Q: The target is an HMA domain-containing protein from Cardiobacteriaceae.

Target sequence: MPQTLYHASGLTADNADKLKDAGMNVPGVKWVNINNGNIVVTHEDDFDVDAFAAALRGADGSVSLSR

Starting binder sequence: SKIEYYKRELKEELLNAGSEVKEVGIIIMNIINSVDKLMNGESSESPLILGEQLKEQLEIVRDSIKKNPSFPKIFLDIVEYLLKEVEKIIEEIQ

Backbone model:
């Protein structure tokens, strides 16, 4: 089961739980860990890296993800 | 603490690491910080749920590290330590 690393801006203590919940709903995602501006996604092989980023932006428009 | 010791050692290892080693090291650092939250009771999630999630993630990283012998030995040392601590926490809850 692969893992993907994102760097994120706009993460705060106030939005971390919301963003984790949004990420957990993305198809293929198993676990989401958010620490210190880094997001580690544990996921299936059919995971869509762009769909995950879009889902987090949809949950909070101030958040930006890069790989 | 052992957590703080490993954070420092990992940071030093990453100063001159190539991109593949650095990426895995950042993934390990992220997991260290999540285990630290579990150990200190600082997570909004159930300790059992978080502990089980972290155990699986650590097993995945361990297997990945073992497939590439060029990764620093300290990566495996850290992951094995974290697995032991997470398993202990899960056992204490149950």
């Amino acid at each position: 089961m692969p893992q993907t690393l994102y760097h994120a801006s706009g993460l705060t203590a106030d939005n971390a739980d919301k963003l984790k919940d949004a990420g957990m709903n993305v198809p293929g995602v198993k676990w989401v860990n958010i620490n210190n501006g880094n997001i580690v996604v544990t996921h299936e092989d059919d995971f869509d890296v762009d769909a995950f980023a879009a889902a987090l932006r949809g949950a909070d428009g101030s958040v930006s993800l890069s790989r | 603490s052992k957590i703080e010791y490993y954070k420092r050692e990992l940071k030093e290892e990453l100063l001159n690491a190539g991109s593949e080693v650095k990426e895995v090291g950042i993934i390990i650092m992220n997991i260290i910080n999540s285990v630290d939250k579990l150990m200190n009771g600082e997570s909004s999630e159930s300790p059992l749920i978080l502990g089980e999630q972290l155990k699986e993630q650590l097993e995945i990283v361990r297997d990945s590290i073992k497939k590439n012998p060029s990764f620093p030995k300290i990566f495996l040392d850290i992951v094995e330590y974290l697995l032991k601590e997470v398993e202990k926490i899960i056992e204490e809850i149950q």

A: All structures and binding changes here are computed predictions, not laboratory measurements.

Q: The binder's Glu56, in helix 3, packs against target Lys30 and forms a salt bridge with it. How would serine in its place change engagement with the target?

A: It weakens predicted engagement. Ser56 makes no lasting contact, probably because it is too short and lacks the charge to pair with the lysine. The starting design remains the reference.

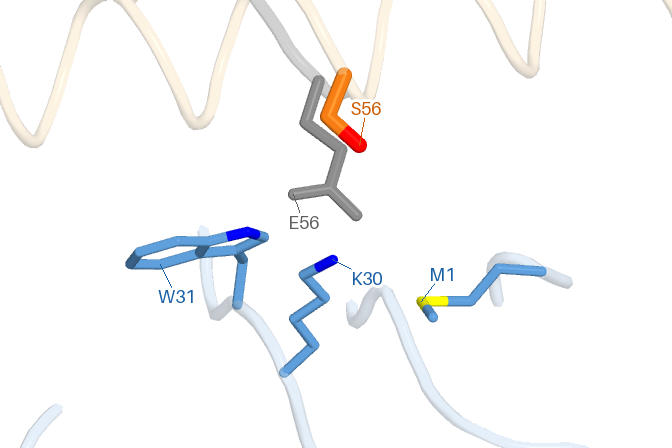
Serine in place of Glu56, with target Met1, Lys30 and Trp31; in close-ups the old side chain is gray, the new one orange and the target's residues blue. Dashes in these pictures mark polar contacts in a single prediction; the text counts only contacts that most of the models share.

Q: The binder's Ile31, in helix 2, only grazes target Gln3 and Asn33. Would phenylalanine there tighten or loosen the grip?

A: Tighten it, by prediction. Phe31 packs against target Gln3 and Val40, and binder Ile27 gains contact with target Leu5. The larger ring seems to fill space against the target's strands. This variant becomes the reference.

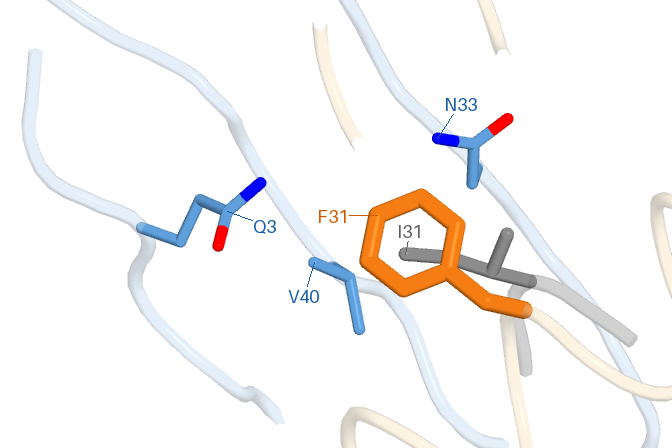
Phenylalanine in place of Ile31, with target Gln3, Asn33 and Val40.

Q: Ser34, in binder helix 2, hydrogen-bonds to target Asn35. Would you expect methionine in its place to destabilise the complex?

A: Yes, the predicted loss is large, and the binder has no reliable placement. Methionine probably crowds a tight polar site while giving up the hydroxyl's bond. Serine stays.

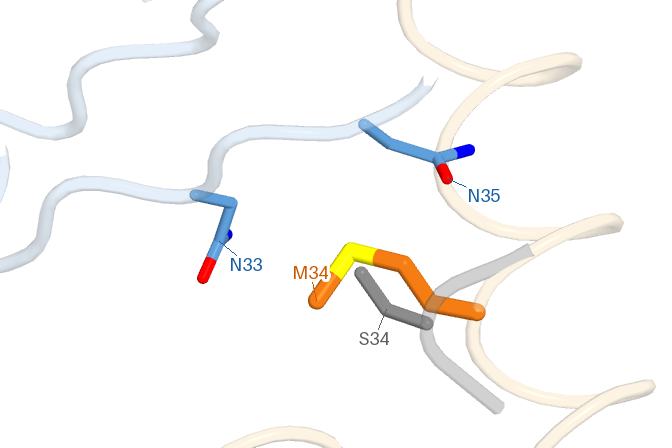
Methionine in place of Ser34, with target Asn33 and Asn35.

Q: Lys37, on the same helix, also hydrogen-bonds to target Asn35. How would glutamate there change engagement?

A: It weakens modelled engagement. Glu37 still bonds to Asn35, but binder Asn30 loses its hydrogen bonds to that residue and to the backbone of target Asn38. New bonds to target Asn33 and Trp31 apparently cannot compensate for the disturbed network. Lysine stays.

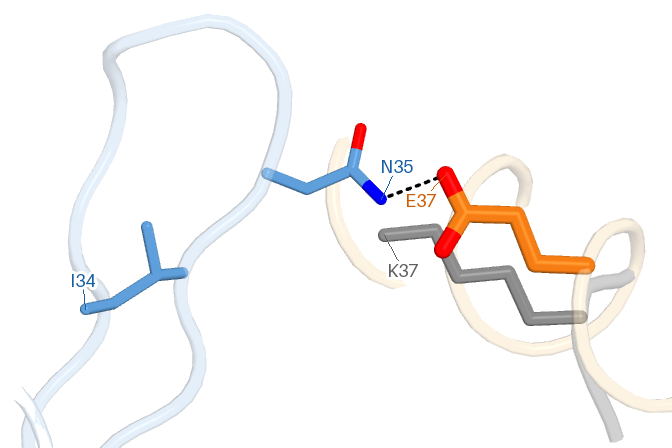
Glutamate in place of Lys37, with target Ile34 and Asn35.

Q: Glu23, in binder helix 2, rests against target Leu5. Would arginine in its place tighten or loosen the grip?

A: The prediction is a much looser grip. Arg23 keeps the Leu5 contact and bonds to the backbone of target Gln3, but binder Phe31 shifts from target Gln3 and Val40 to Trp31. The longer, oppositely charged side chain may unsettle the helix's fit. Glutamate stays.

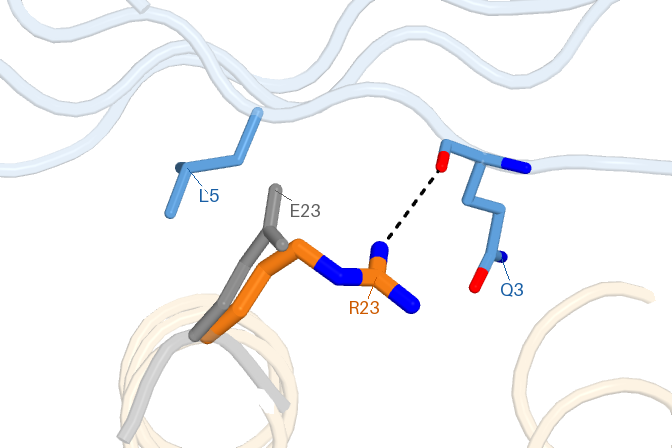
Arginine in place of Glu23, with target Gln3 and Leu5.

Q: In the binder, Ile26 of helix 2 packs on target Leu5, while Ser44, in a loop, has no steady partner. Would leucine in place of Ile26, with lysine in place of Ser44, destabilise the complex?

A: No, the complex is likely stabilised. Leu26 keeps the Leu5 contact, and Lys44 forms a salt bridge with target Asp17. That charge pair is a plausible reason, though neither mutation is tested alone. Both enter the reference.

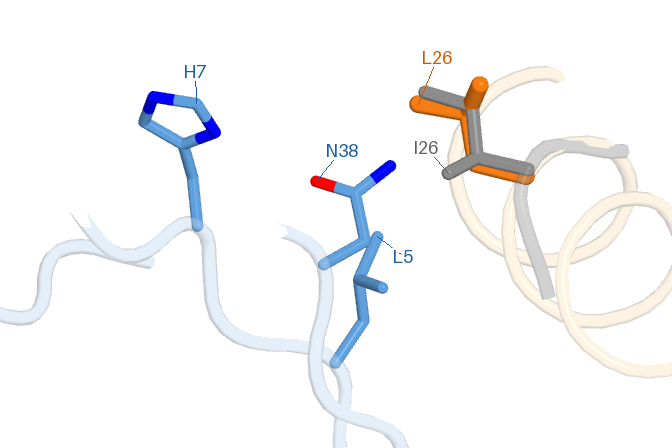
Leucine in place of Ile26, with target Leu5, His7 and Asn38.

Q: Binder Phe31 packs on target Gln3 and Val40. Binder Gln57, in helix 3, packs on target Trp31 and hydrogen-bonds to target Asn33. How would methionine in place of Phe31, with arginine in place of Gln57, change engagement?

A: Predicted engagement falls sharply, and no dependable binding arrangement emerges. Losing the ring, forcing arginine into the amide's site, or both could be responsible. Neither mutation is kept.

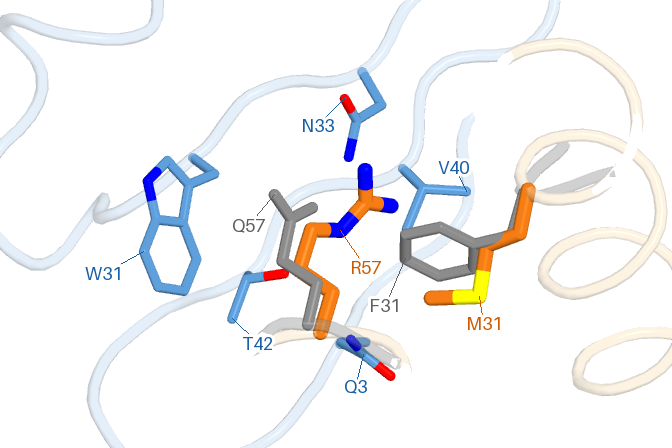
Methionine in place of Phe31 and arginine in place of Gln57, laid onto the reference's pose, with target Gln3, Trp31, Asn33, Val40 and Thr42.

Q: Val61, in binder helix 3, just brushes target Gln3. Would alanine there tighten or loosen the grip?

A: It is predicted to tighten it. Ala61 also only brushes Gln3, but binder Ile60 now packs against that residue, while Phe31 loses contact with target Val40. The smaller side chain may let helix 3 settle closer. This variant becomes the reference.

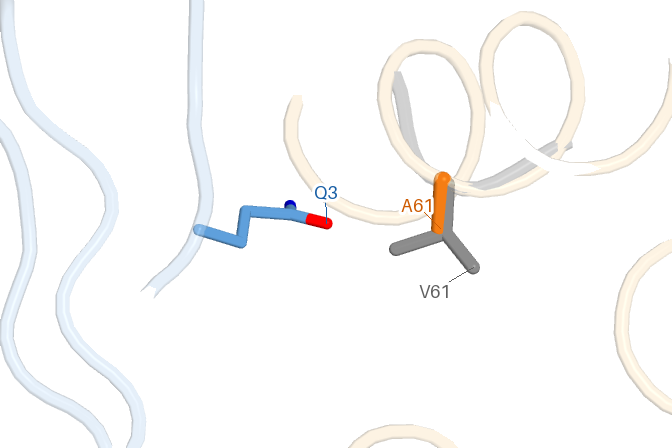
Alanine in place of Val61, with target Gln3.

Q: Val35, in binder helix 2, makes no regular contact with the target. Would you expect alanine there to destabilise the complex?

A: No, stability likely stays about the same. Ala35 also sits clear of the target, and although binder Phe31 regains target Val40, that brings no evident benefit. The reference keeps valine.

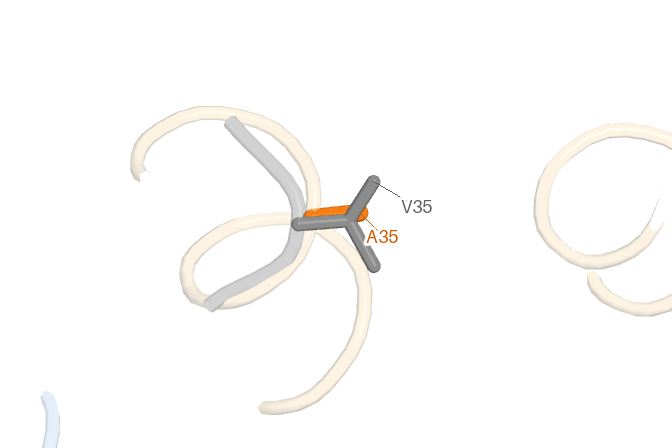
Alanine in place of Val35, with no target residue close enough to draw.

Q: Asn68, in a binder loop, has no steady target partner. How would histidine in its place change engagement?

A: It leaves computed engagement essentially unchanged. His68 finds no partner either, presumably because it lies outside the interface. Asparagine stays.

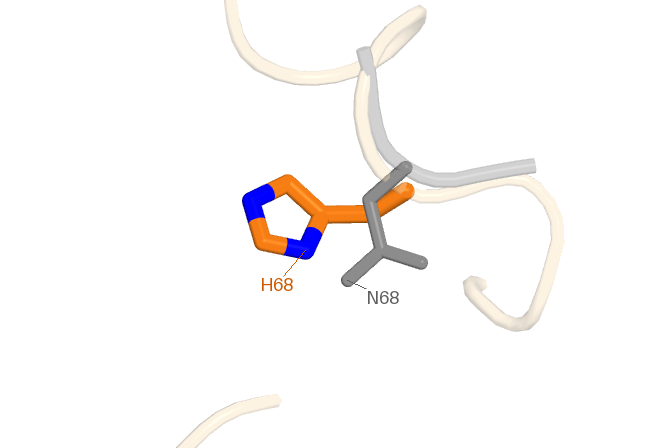
Histidine in place of Asn68, with no target residue close enough to draw.

Q: Ser64, in binder helix 3, makes no lasting target contact. Would arginine there tighten or loosen the grip?

A: Neither, likely. Arg64 only skims target Gln3, probably too lightly to help. A salt bridge that the reference now has between binder Glu23 and target Arg67 disappears, at little apparent cost. Serine stays.

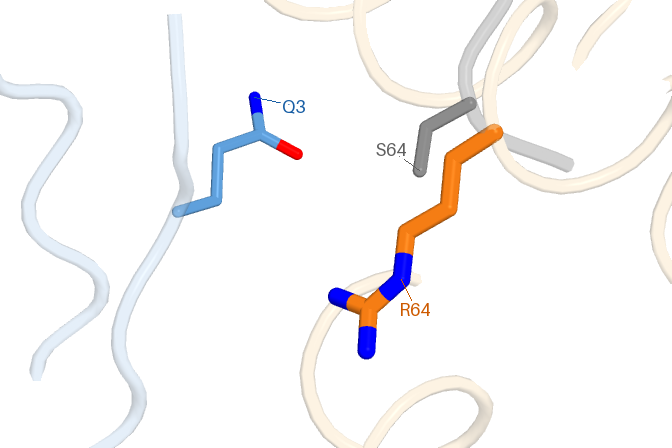
Arginine in place of Ser64, with target Gln3.

Q: The binder's Lys11, in helix 1, has no steady target contact, and its Asn33, in helix 2, packs on target Asn35. Would glutamate in place of Lys11, with leucine in place of Asn33, destabilise the complex?

A: No, predicted stability is about the same. Glu11 stays clear of the target, and Leu33 still packs on Asn35, suggesting that this contact needs no amide. Neither is carried forward.

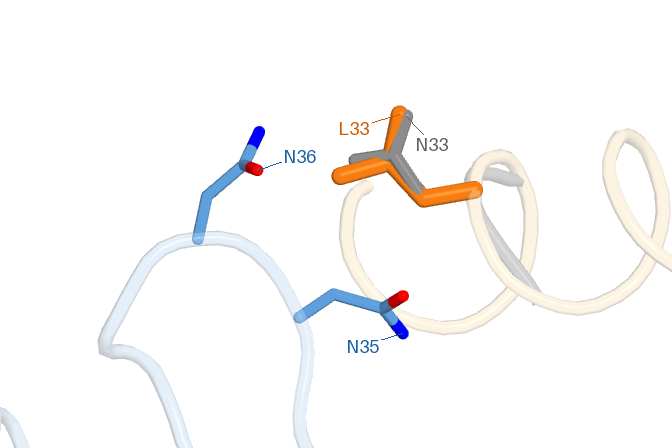
Leucine in place of binder Asn33, with target Asn35 and Asn36.

Q: Leu54, in binder helix 3, lightly touches target Asn33. How would arginine in its place change engagement?

A: It greatly weakens predicted engagement. Arg54 touches that residue just as lightly, binder Lys44 loses its salt bridge to target Asp17, and Phe31 regains target Val40. These shifts hardly explain so large a drop; a charge here may disturb the packing between the binder's helices. Leucine stays.

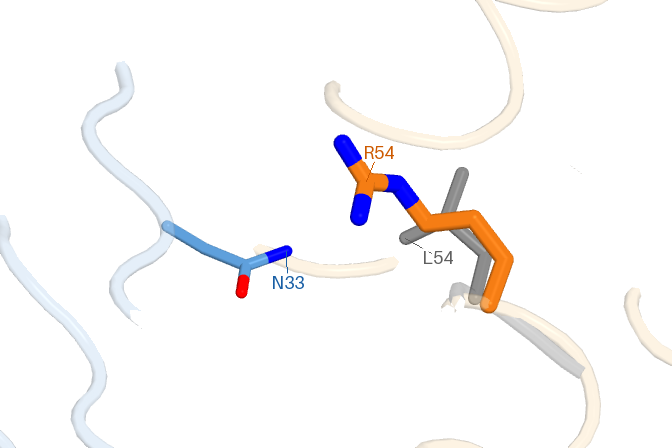
Arginine in place of Leu54, with target Asn33.

Q: Ile27, in binder helix 2, packs against target Gln3, Leu5 and Val40. Would tryptophan there tighten or loosen the grip?

A: Loosen it greatly, in the prediction, leaving the binder without a trustworthy position. Isoleucine seems to fill this space already, so the broad indole ring probably cannot fit. Ile27 stays.

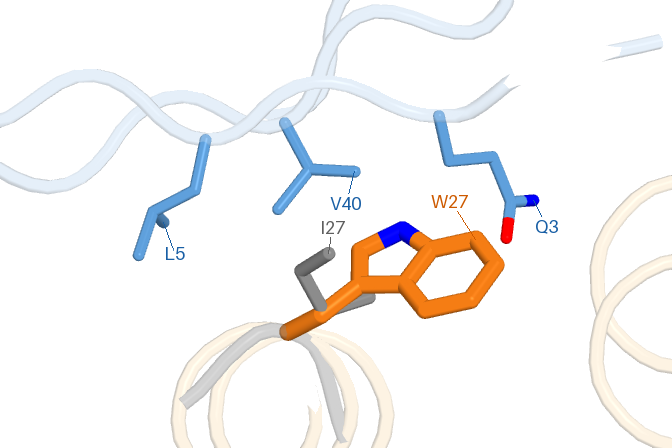
Tryptophan in place of Ile27, laid onto the reference's pose, with target Gln3, Leu5 and Val40.

Q: Binder Asn33 packs on target Asn35, while Glu91, in binder helix 4, has no regular target contact. Would leucine in place of Asn33, now with lysine in place of Glu91, destabilise the complex?

A: No, stability is expected to stay about level. Leu33 again preserves the packing, and Lys91 finds no partner, so the interface probably changes little. The reference stands.

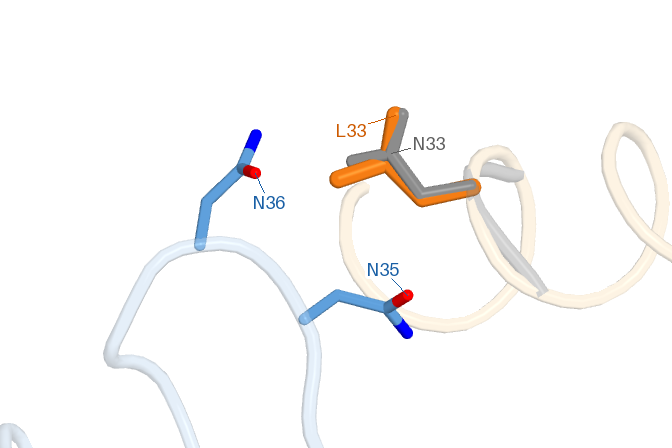
Leucine in place of binder Asn33, with target Asn35 and Asn36.

Q: Tyr81, in binder helix 4, makes no steady contact with the target. How would phenylalanine in its place change engagement?

A: It leaves modelled engagement much as it is. Phe81 also stays away from the target, so the missing hydroxyl seems unimportant to the interface. Tyrosine stays.

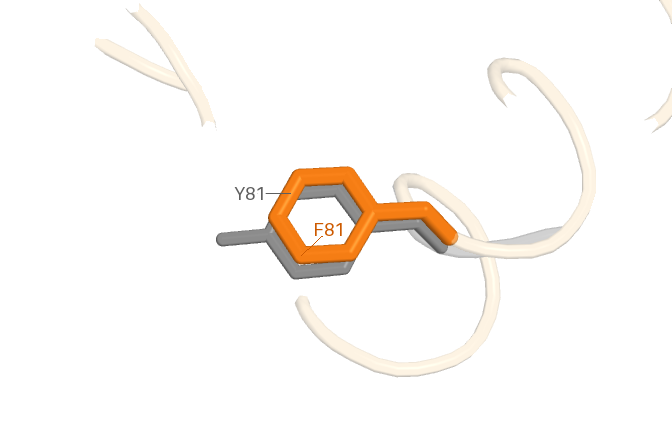
Phenylalanine in place of Tyr81, with no target residue close enough to draw.

Q: Which design comes out best overall?

A: The one with leucine in place of Ile26, phenylalanine in place of Ile31, lysine in place of Ser44 and alanine in place of Val61. It is predicted to bind far better than the start, with a confidently modelled interface.

Final binder sequence: SKIEYYKRELKEELLNAGSEVKEVGLIIMNFINSVDKLMNGESKESPLILGEQLKEQLEIARDSIKKNPSFPKIFLDIVEYLLKEVEKIIEEIQ

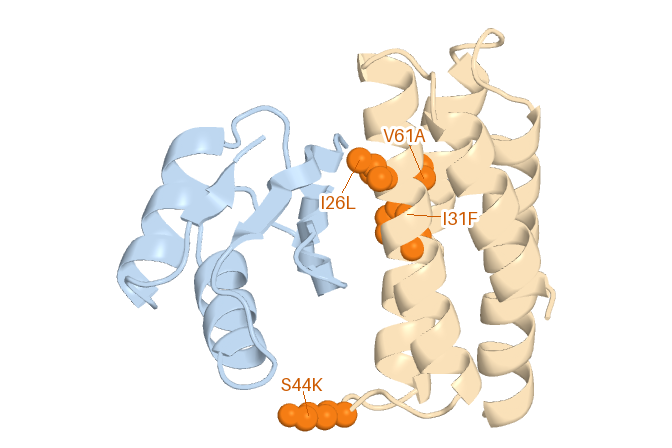
The whole final complex, with the target pale blue, the binder pale orange and side chains that differ from the start as orange spheres.

Q: What does this target want from a binder?

A: The predictions favor helices 2 and 3 lying against its strands. Target Gln3, Leu5 and Val40 take fitted hydrophobic side chains: binder Leu26, Ile27 and an aromatic ring at 31. Target Asn35 takes hydrogen bonds from binder Asn30, a small Ser34 and Lys37.

On binder helix 3, Gln53 and Gln57 lie against target Trp31, Ile60 covers target Met1 and Gln3, and alanine is favored over valine at 61. Complementary charges complete the modelled interface: binder Glu56 with target Lys30, Lys44 with Asp17, Glu45 with Lys20 and, perhaps less importantly, Glu23 with Arg67.

The mutations tried at binder positions 11, 33, 35, 64, 68, 81 and 91 make little predicted difference. The predictions argue against extra bulk at 27 or 34, reversed charges at 23 or 37, arginine at 54, serine at 56, and methionine at 31 combined with arginine at 57.